Student: The target is a bacterial dTTP/UTP pyrophosphatase, and the binder is a 90-residue minibinder. Where do they meet?

Target sequence: MTIILASNSPRRQELLARITSDFVVIPSGAKEVEAGPARDRVLLSSRAKAHAVAQPRVEDIVLGADTVVVLDEHVLGKPVSRNDAADMLRLLSGRAHSVLTGVTLWDAARDIERSACVETTVRFRAMTEEEIDWYLDGDEYSDKAGAYGIQGRAAVFIESITGEYTNVMGLPLCELGRLLREMGVIF

Starting binder: NEPRIDQAEFRRELEAAYERFVATAPKLTEHRLFTYIEIQAMNVITAKVKEGGISEKSANEQSRELMARADELAEEFREDFERVIAERAQ

Tutor: The binder's second and third helices lie against a target loop around E34 and a target helix running through D40 to H51, with further contacts near target W106, D111 and E113. Every structure and outcome here comes from computation, not from measurement.

Student: Is T35Q+N60F a stronger binder than the starting design, or a weaker one?

Tutor: A far weaker one, by prediction. Binder T35 hydrogen-bonds to target R47 and rests against H51, while binder N60 bonds to the backbone of target G36. The mutant has no reliable placement. Both sites may suit small polar side chains, but neither substitution can be blamed separately.

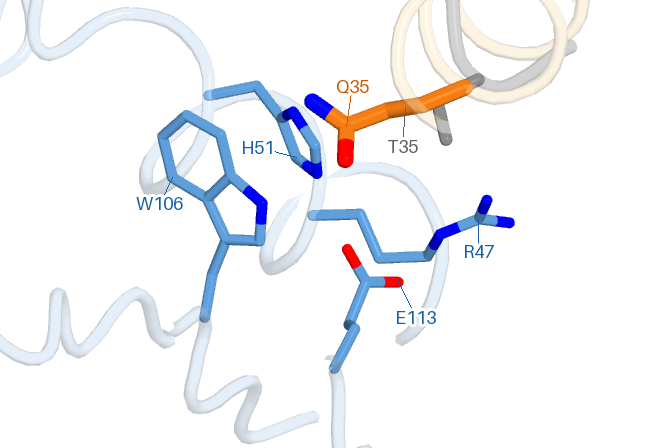
T35Q overlaid on the earlier pose, with the old side chain gray, the new one orange, and target R47, H51, W106 and E113 blue. Throughout, dashed lines are the polar contacts of just the one model drawn; some don't hold up in repeat predictions, and the text doesn't count them.

Student: Does K50N bind less well than the start?

Tutor: Yes, it is predicted to bind far less well. Binder K50 forms a salt bridge with target E34, and with asparagine no convincing complex emerges. A short, neutral amide presumably cannot replace that charge pair.

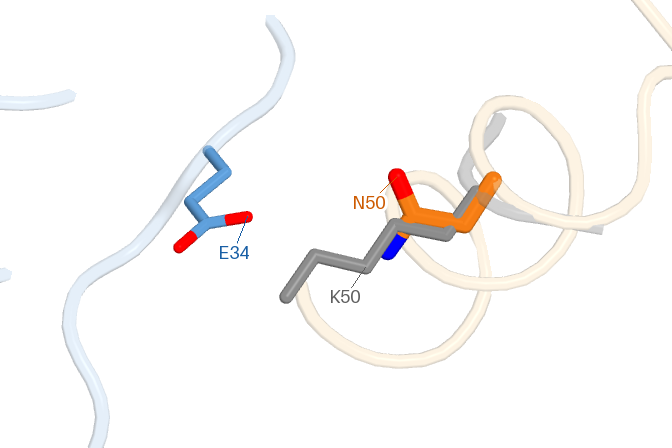
K50N beside target E34.

Student: What does R32P+I45Q do to binding?

Tutor: It greatly weakens predicted binding. Binder R32 lies against target W106, and binder I45 only grazes target A35. The mutant's pose is uncertain. Proline could both remove the tryptophan contact and distort the second helix, though I45Q may contribute.

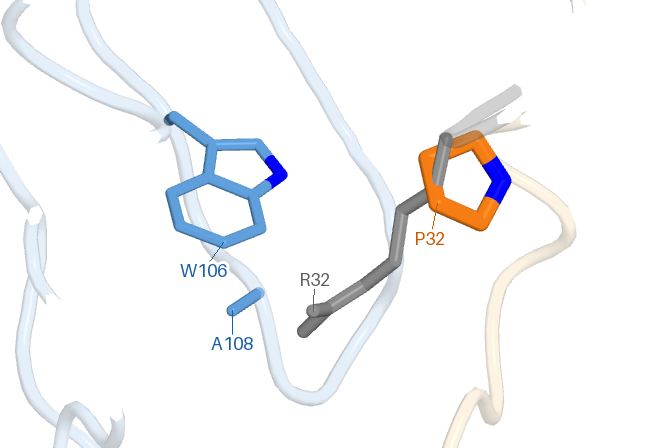
R32P overlaid on the earlier pose, near target W106 and A108.

Student: Does T29K+I39L raise, lower or preserve binding?

Tutor: It lowers predicted binding. Binder T29 hydrogen-bonds to target D111, whereas lysine merely brushes target A108. Leucine at 39 keeps isoleucine's contacts with target L44 and A48. Nearby, binder H31 loses target E113, and binder R32 leaves target W106 for the backbone of V53 and A54. That rearrangement may be the cost.

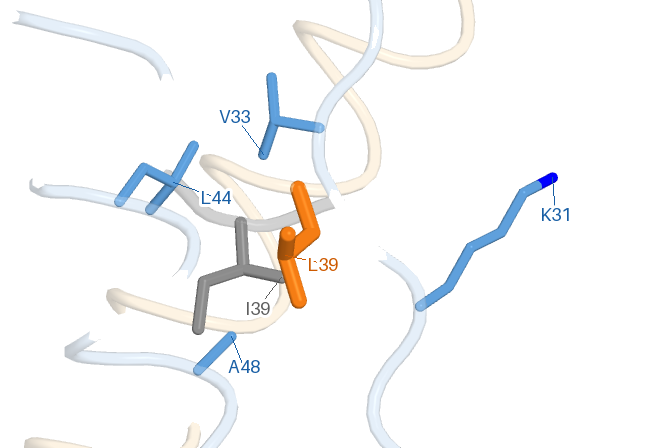
I39L among target K31, V33, L44 and A48.

Student: Which describes E38N+S63Q, stronger or weaker?

Tutor: Much weaker, as modelled. Binder E38 pairs with target R47, and binder S63 lightly touches target G36 and P37. The mutant cannot be placed with confidence. Losing the salt bridge is a plausible cause, although the substitutions are not separated.

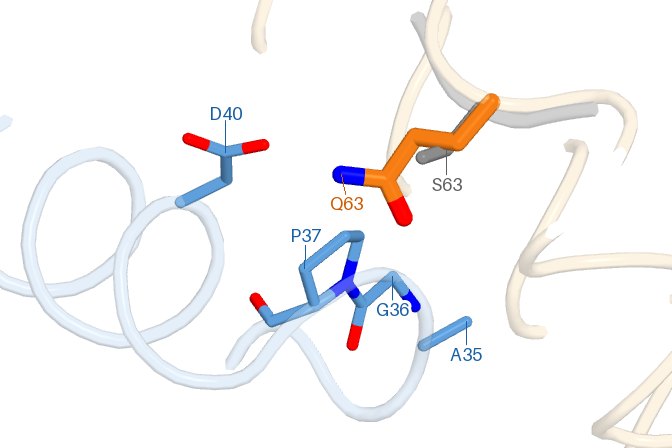
S63Q overlaid on the earlier pose, near target A35, G36, P37 and D40.

Student: Does H31F bind less well than the start?

Tutor: Yes, far less well in the prediction. Binder H31 sits against target D111 and E113 and hydrogen-bonds to the latter. Phenylalanine leaves the pose unresolved, perhaps because a large, rigid, nonpolar ring fits poorly beside those two acids.

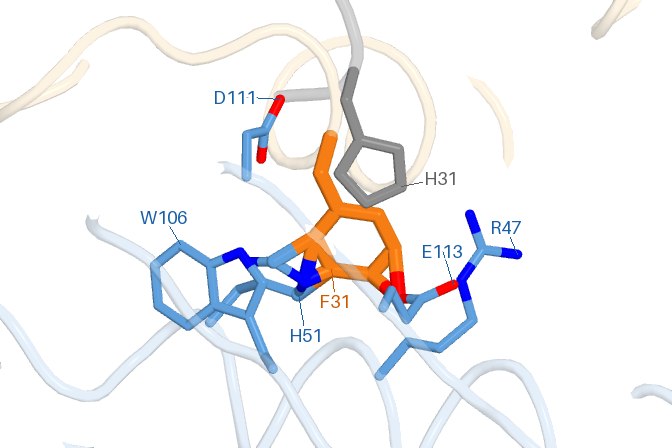
H31F with target R47, H51, W106, D111 and E113.

Student: What is the effect of H31R+S63F?

Tutor: It strengthens predicted binding, and both substitutions carry forward in the best design so far. Binder R31 gives up histidine's bond to target E113 but bonds to the backbone of D111. Where serine hardly reached the target, binder F63 covers target A35, G36, P37, D40 and L44. Binder I39 also moves from target L44 to H51. Filling the space where the target's loop meets its helix looks useful, but the gain belongs to the pair.

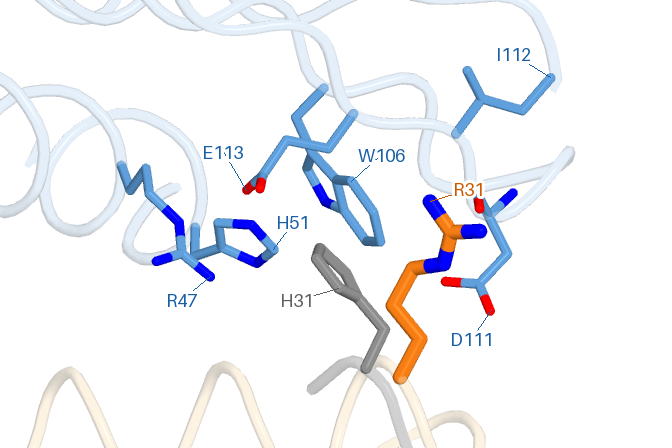
H31R with target R47, H51, W106, D111, I112 and E113.

Student: On that design, does R32S+N60R raise, lower or preserve binding?

Tutor: It sharply lowers computed binding. Binder R32 now touches target W106, bonds to the backbone of A108 and forms a salt bridge with D111, while serine only skims target H51. Arginine at 60 loses asparagine's bond to target G36 and finds no steady partner. The binder shifts, probably because two separate anchors go at once.

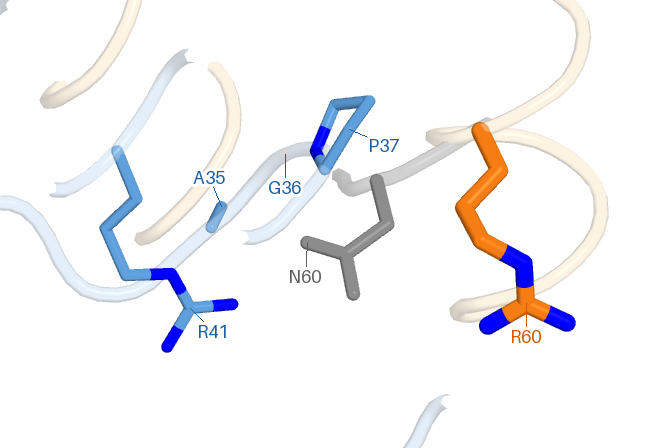
N60R near target A35, G36, P37 and R41.

Student: Is K27E+N60I stronger or weaker than the best design so far?

Tutor: It is expected to be far weaker. Binder K27 bonds to the backbone of target A109, whereas glutamate just reaches target A54. Isoleucine at 60 stays near target G36, but its side chain cannot hydrogen-bond. Binder T29 and R32 also lose their bonds to target D111, so the damage may come from both ends of the interface.

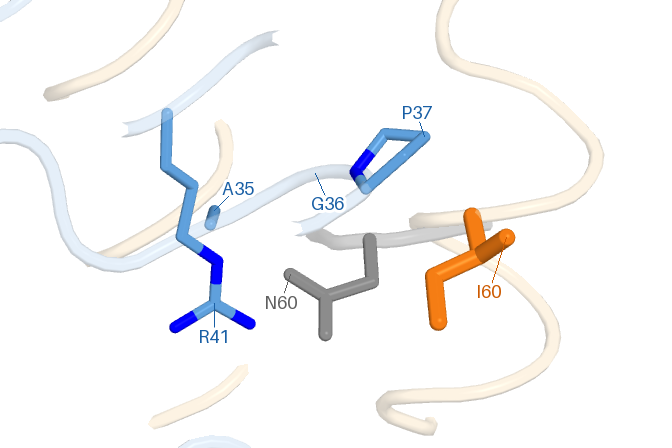
N60I near target A35, G36, P37 and R41.

Student: Does I39M+F63M bind less well than the best design so far?

Tutor: Yes, predicted binding falls steeply. Binder I39 fits against target A48 and H51, and binder F63 fills the junction of loop and helix. With two methionines there is no dependable pose. They are still hydrophobic, which suggests that shape or rigidity matters at one or both sites.

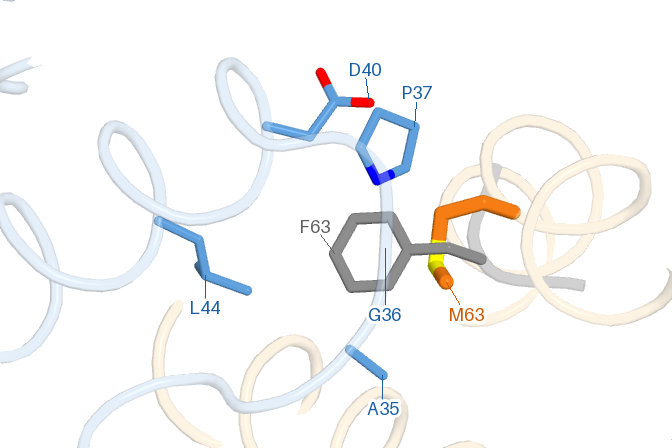
F63M with target A35, G36, P37, D40 and L44.

Student: What does K48M do?

Tutor: It strengthens modelled binding and is kept. Neither lysine nor methionine at this position in the second helix makes lasting contact with the target. Elsewhere, binder E56 gains a hydrogen bond to target H74 and binder N60 meets target P37, while binder K27 loses its bond to target A109. The effect seems indirect, and the contacts do not reveal its cause.

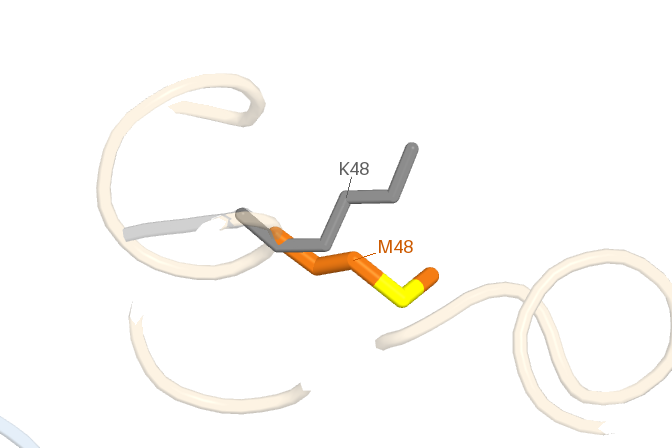
K48M, with no target residue close enough to draw.

Student: Does adding K27Y raise, lower or preserve binding?

Tutor: It lowers it greatly, by prediction. Binder K27 now only brushes target A108 and A109, and tyrosine settles on target A54 and Q55 instead. Binder R32 loses its bonds to target A108 and D111, and binder I39 loses target H51. The new contact may pull the binder's loop away from a more valuable arrangement.

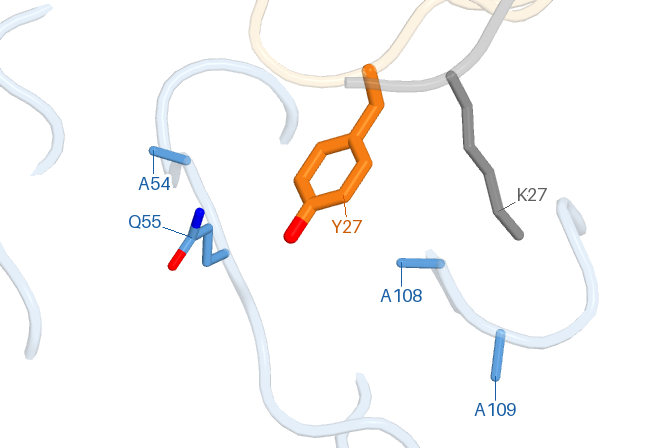
K27Y with target A54, Q55, A108 and A109.

Student: Would E38K+F63R be a stronger binder or a weaker one?

Tutor: A far weaker one, as computed. Binder E38's salt bridge to target R47 and binder F63's packing both disappear. In a different pose, binder K38 touches target L91 and binder R63 pairs with target D84 and D87. The original site probably disfavors a positive charge facing arginine, a charge in place of the ring, or both.

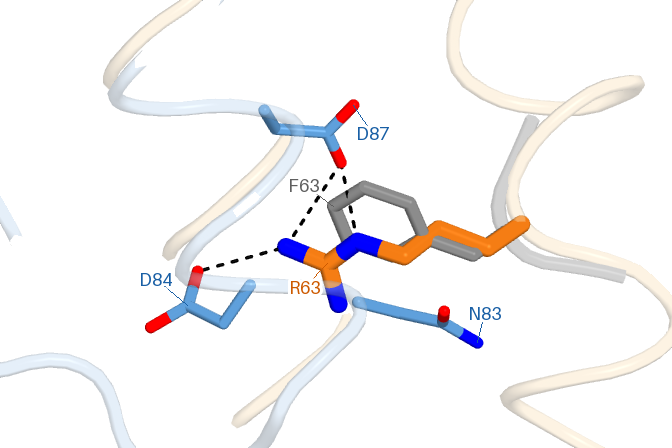
F63R near target N83, D84 and D87, with the old binder overlaid on the new pose.

Student: Does R31V bind less well than the best design so far?

Tutor: No, it is predicted to bind about as well, though R31 stays. Valine trades arginine's contacts with target D111 for packing against target W106, and binder E56 loses its bond to target H74. Position 31 apparently needs neither a charge nor a hydrogen bond if the side chain finds another fit.

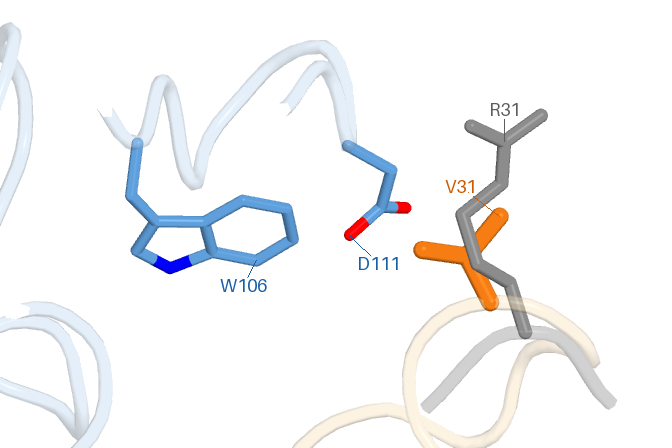
R31V beside target W106 and D111.

Student: How does M42R+K50Y affect binding?

Tutor: It severely weakens predicted binding. Binder M42 lies against the nonpolar target V33 and L44, and binder K50 pairs with target E34. No trustworthy pose remains. Tyrosine removes the charge at 50, as asparagine did, and arginine at 42 may also be unwelcome near target R41 and R47.

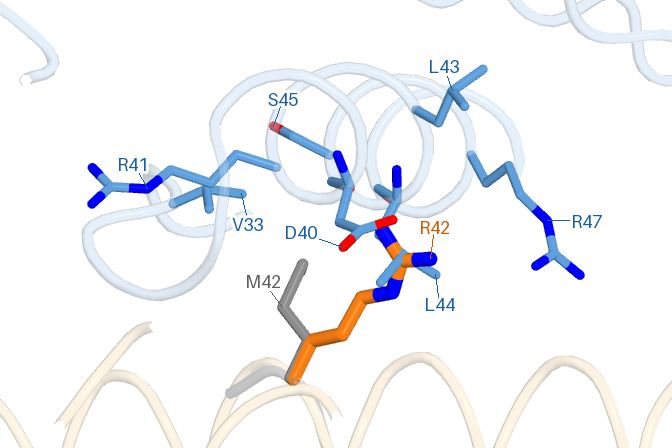
M42R overlaid on the earlier pose, near target V33, D40, R41, L44 and R47.

Student: Is binding raised, lowered or preserved by K50R+E56R?

Tutor: Greatly lowered, in the prediction. Arginine at 50 keeps the salt bridge to target E34. Binder E56, however, pairs with target R41 and bonds to H74 and the backbone of V75, and its replacement puts two positive charges together. Binder N60 and M67 also lose target P37 and L44, respectively. The charge reversal is the likelier cause, though it is not isolated.

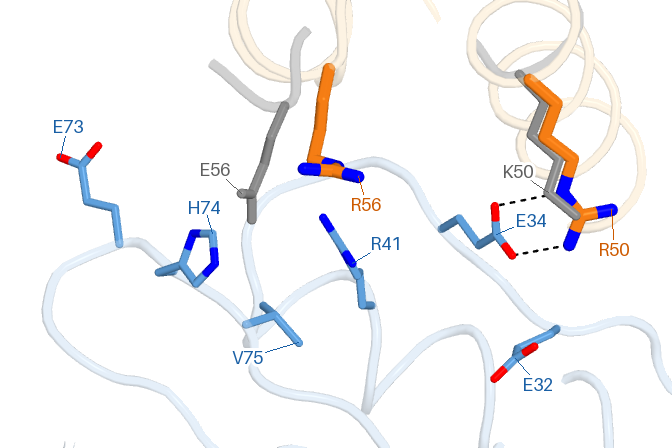
K50R+E56R with target E32, E34, R41, E73, H74 and V75.

Student: Is M42G+N43L stronger or weaker than the best design so far?

Tutor: Far stronger, as modelled, and both are kept. Glycine gives up most of methionine's contact with target V33 and L44. Binder N43 scarcely reached target K31, but leucine lies along target K31, E32 and V33. Binder T46 gains a bond to the backbone of target A35, binder I39 meets target R47, and binder E56 rests against target H74. Removing bulk may let the helix settle while leucine takes over the packing, but neither substitution earns the credit alone.

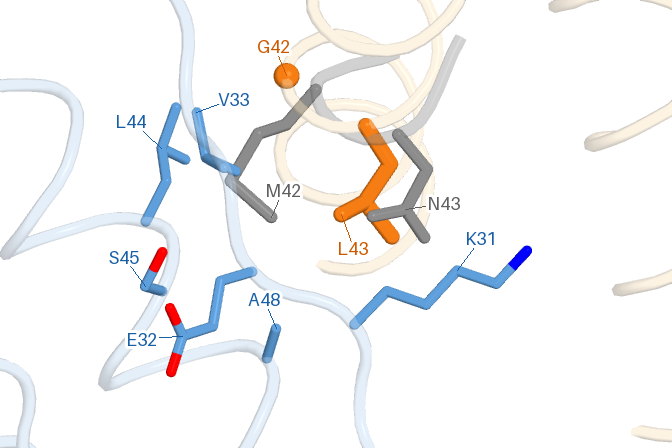
M42G+N43L with target K31, E32, V33, L44, S45 and A48.

Student: Which design is best overall?

Tutor: The one carrying H31R+M42G+N43L+K48M+S63F. It is predicted to bind far better than the start, with a confidently modelled interface.

Final binder: NEPRIDQAEFRRELEAAYERFVATAPKLTERRLFTYIEIQAGLVITAMVKEGGISEKSANEQFRELMARADELAEEFREDFERVIAERAQ

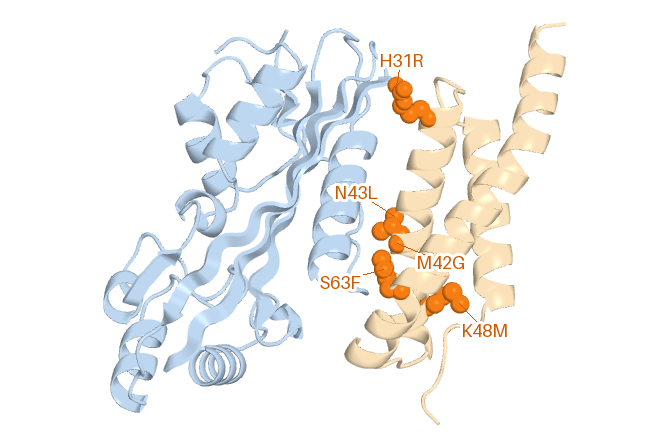
The final complex, with the target pale blue, the binder pale orange and the side chains that differ from the start as orange spheres.

Student: What does this target want from a binder?

Tutor: The predictions favor matched charges: positive binder R32 and K50 facing target D111 and E34, and negative binder E38 and E56 facing target R47 and R41. Small polar binder residues add hydrogen bonds, T29 to target D111, T35 to target R47, and T46 and N60 to the backbone of the target loop from E34 to G36.

For packing, they favor binder I39 against the target helix, an aromatic ring at 63 where loop and helix meet, and leucine at 43 together with glycine at 42. Methionine at binder position 48 seems to help indirectly, and position 31 accepts arginine or valine, although phenylalanine fares badly in the starting design.

They argue against removing or reversing the paired charges, placing proline in the second helix, or putting tyrosine at binder position 27. Mutants that replace binder N60, I39 or F63 also lose ground, though always with a second substitution present, so those preferences are less certain.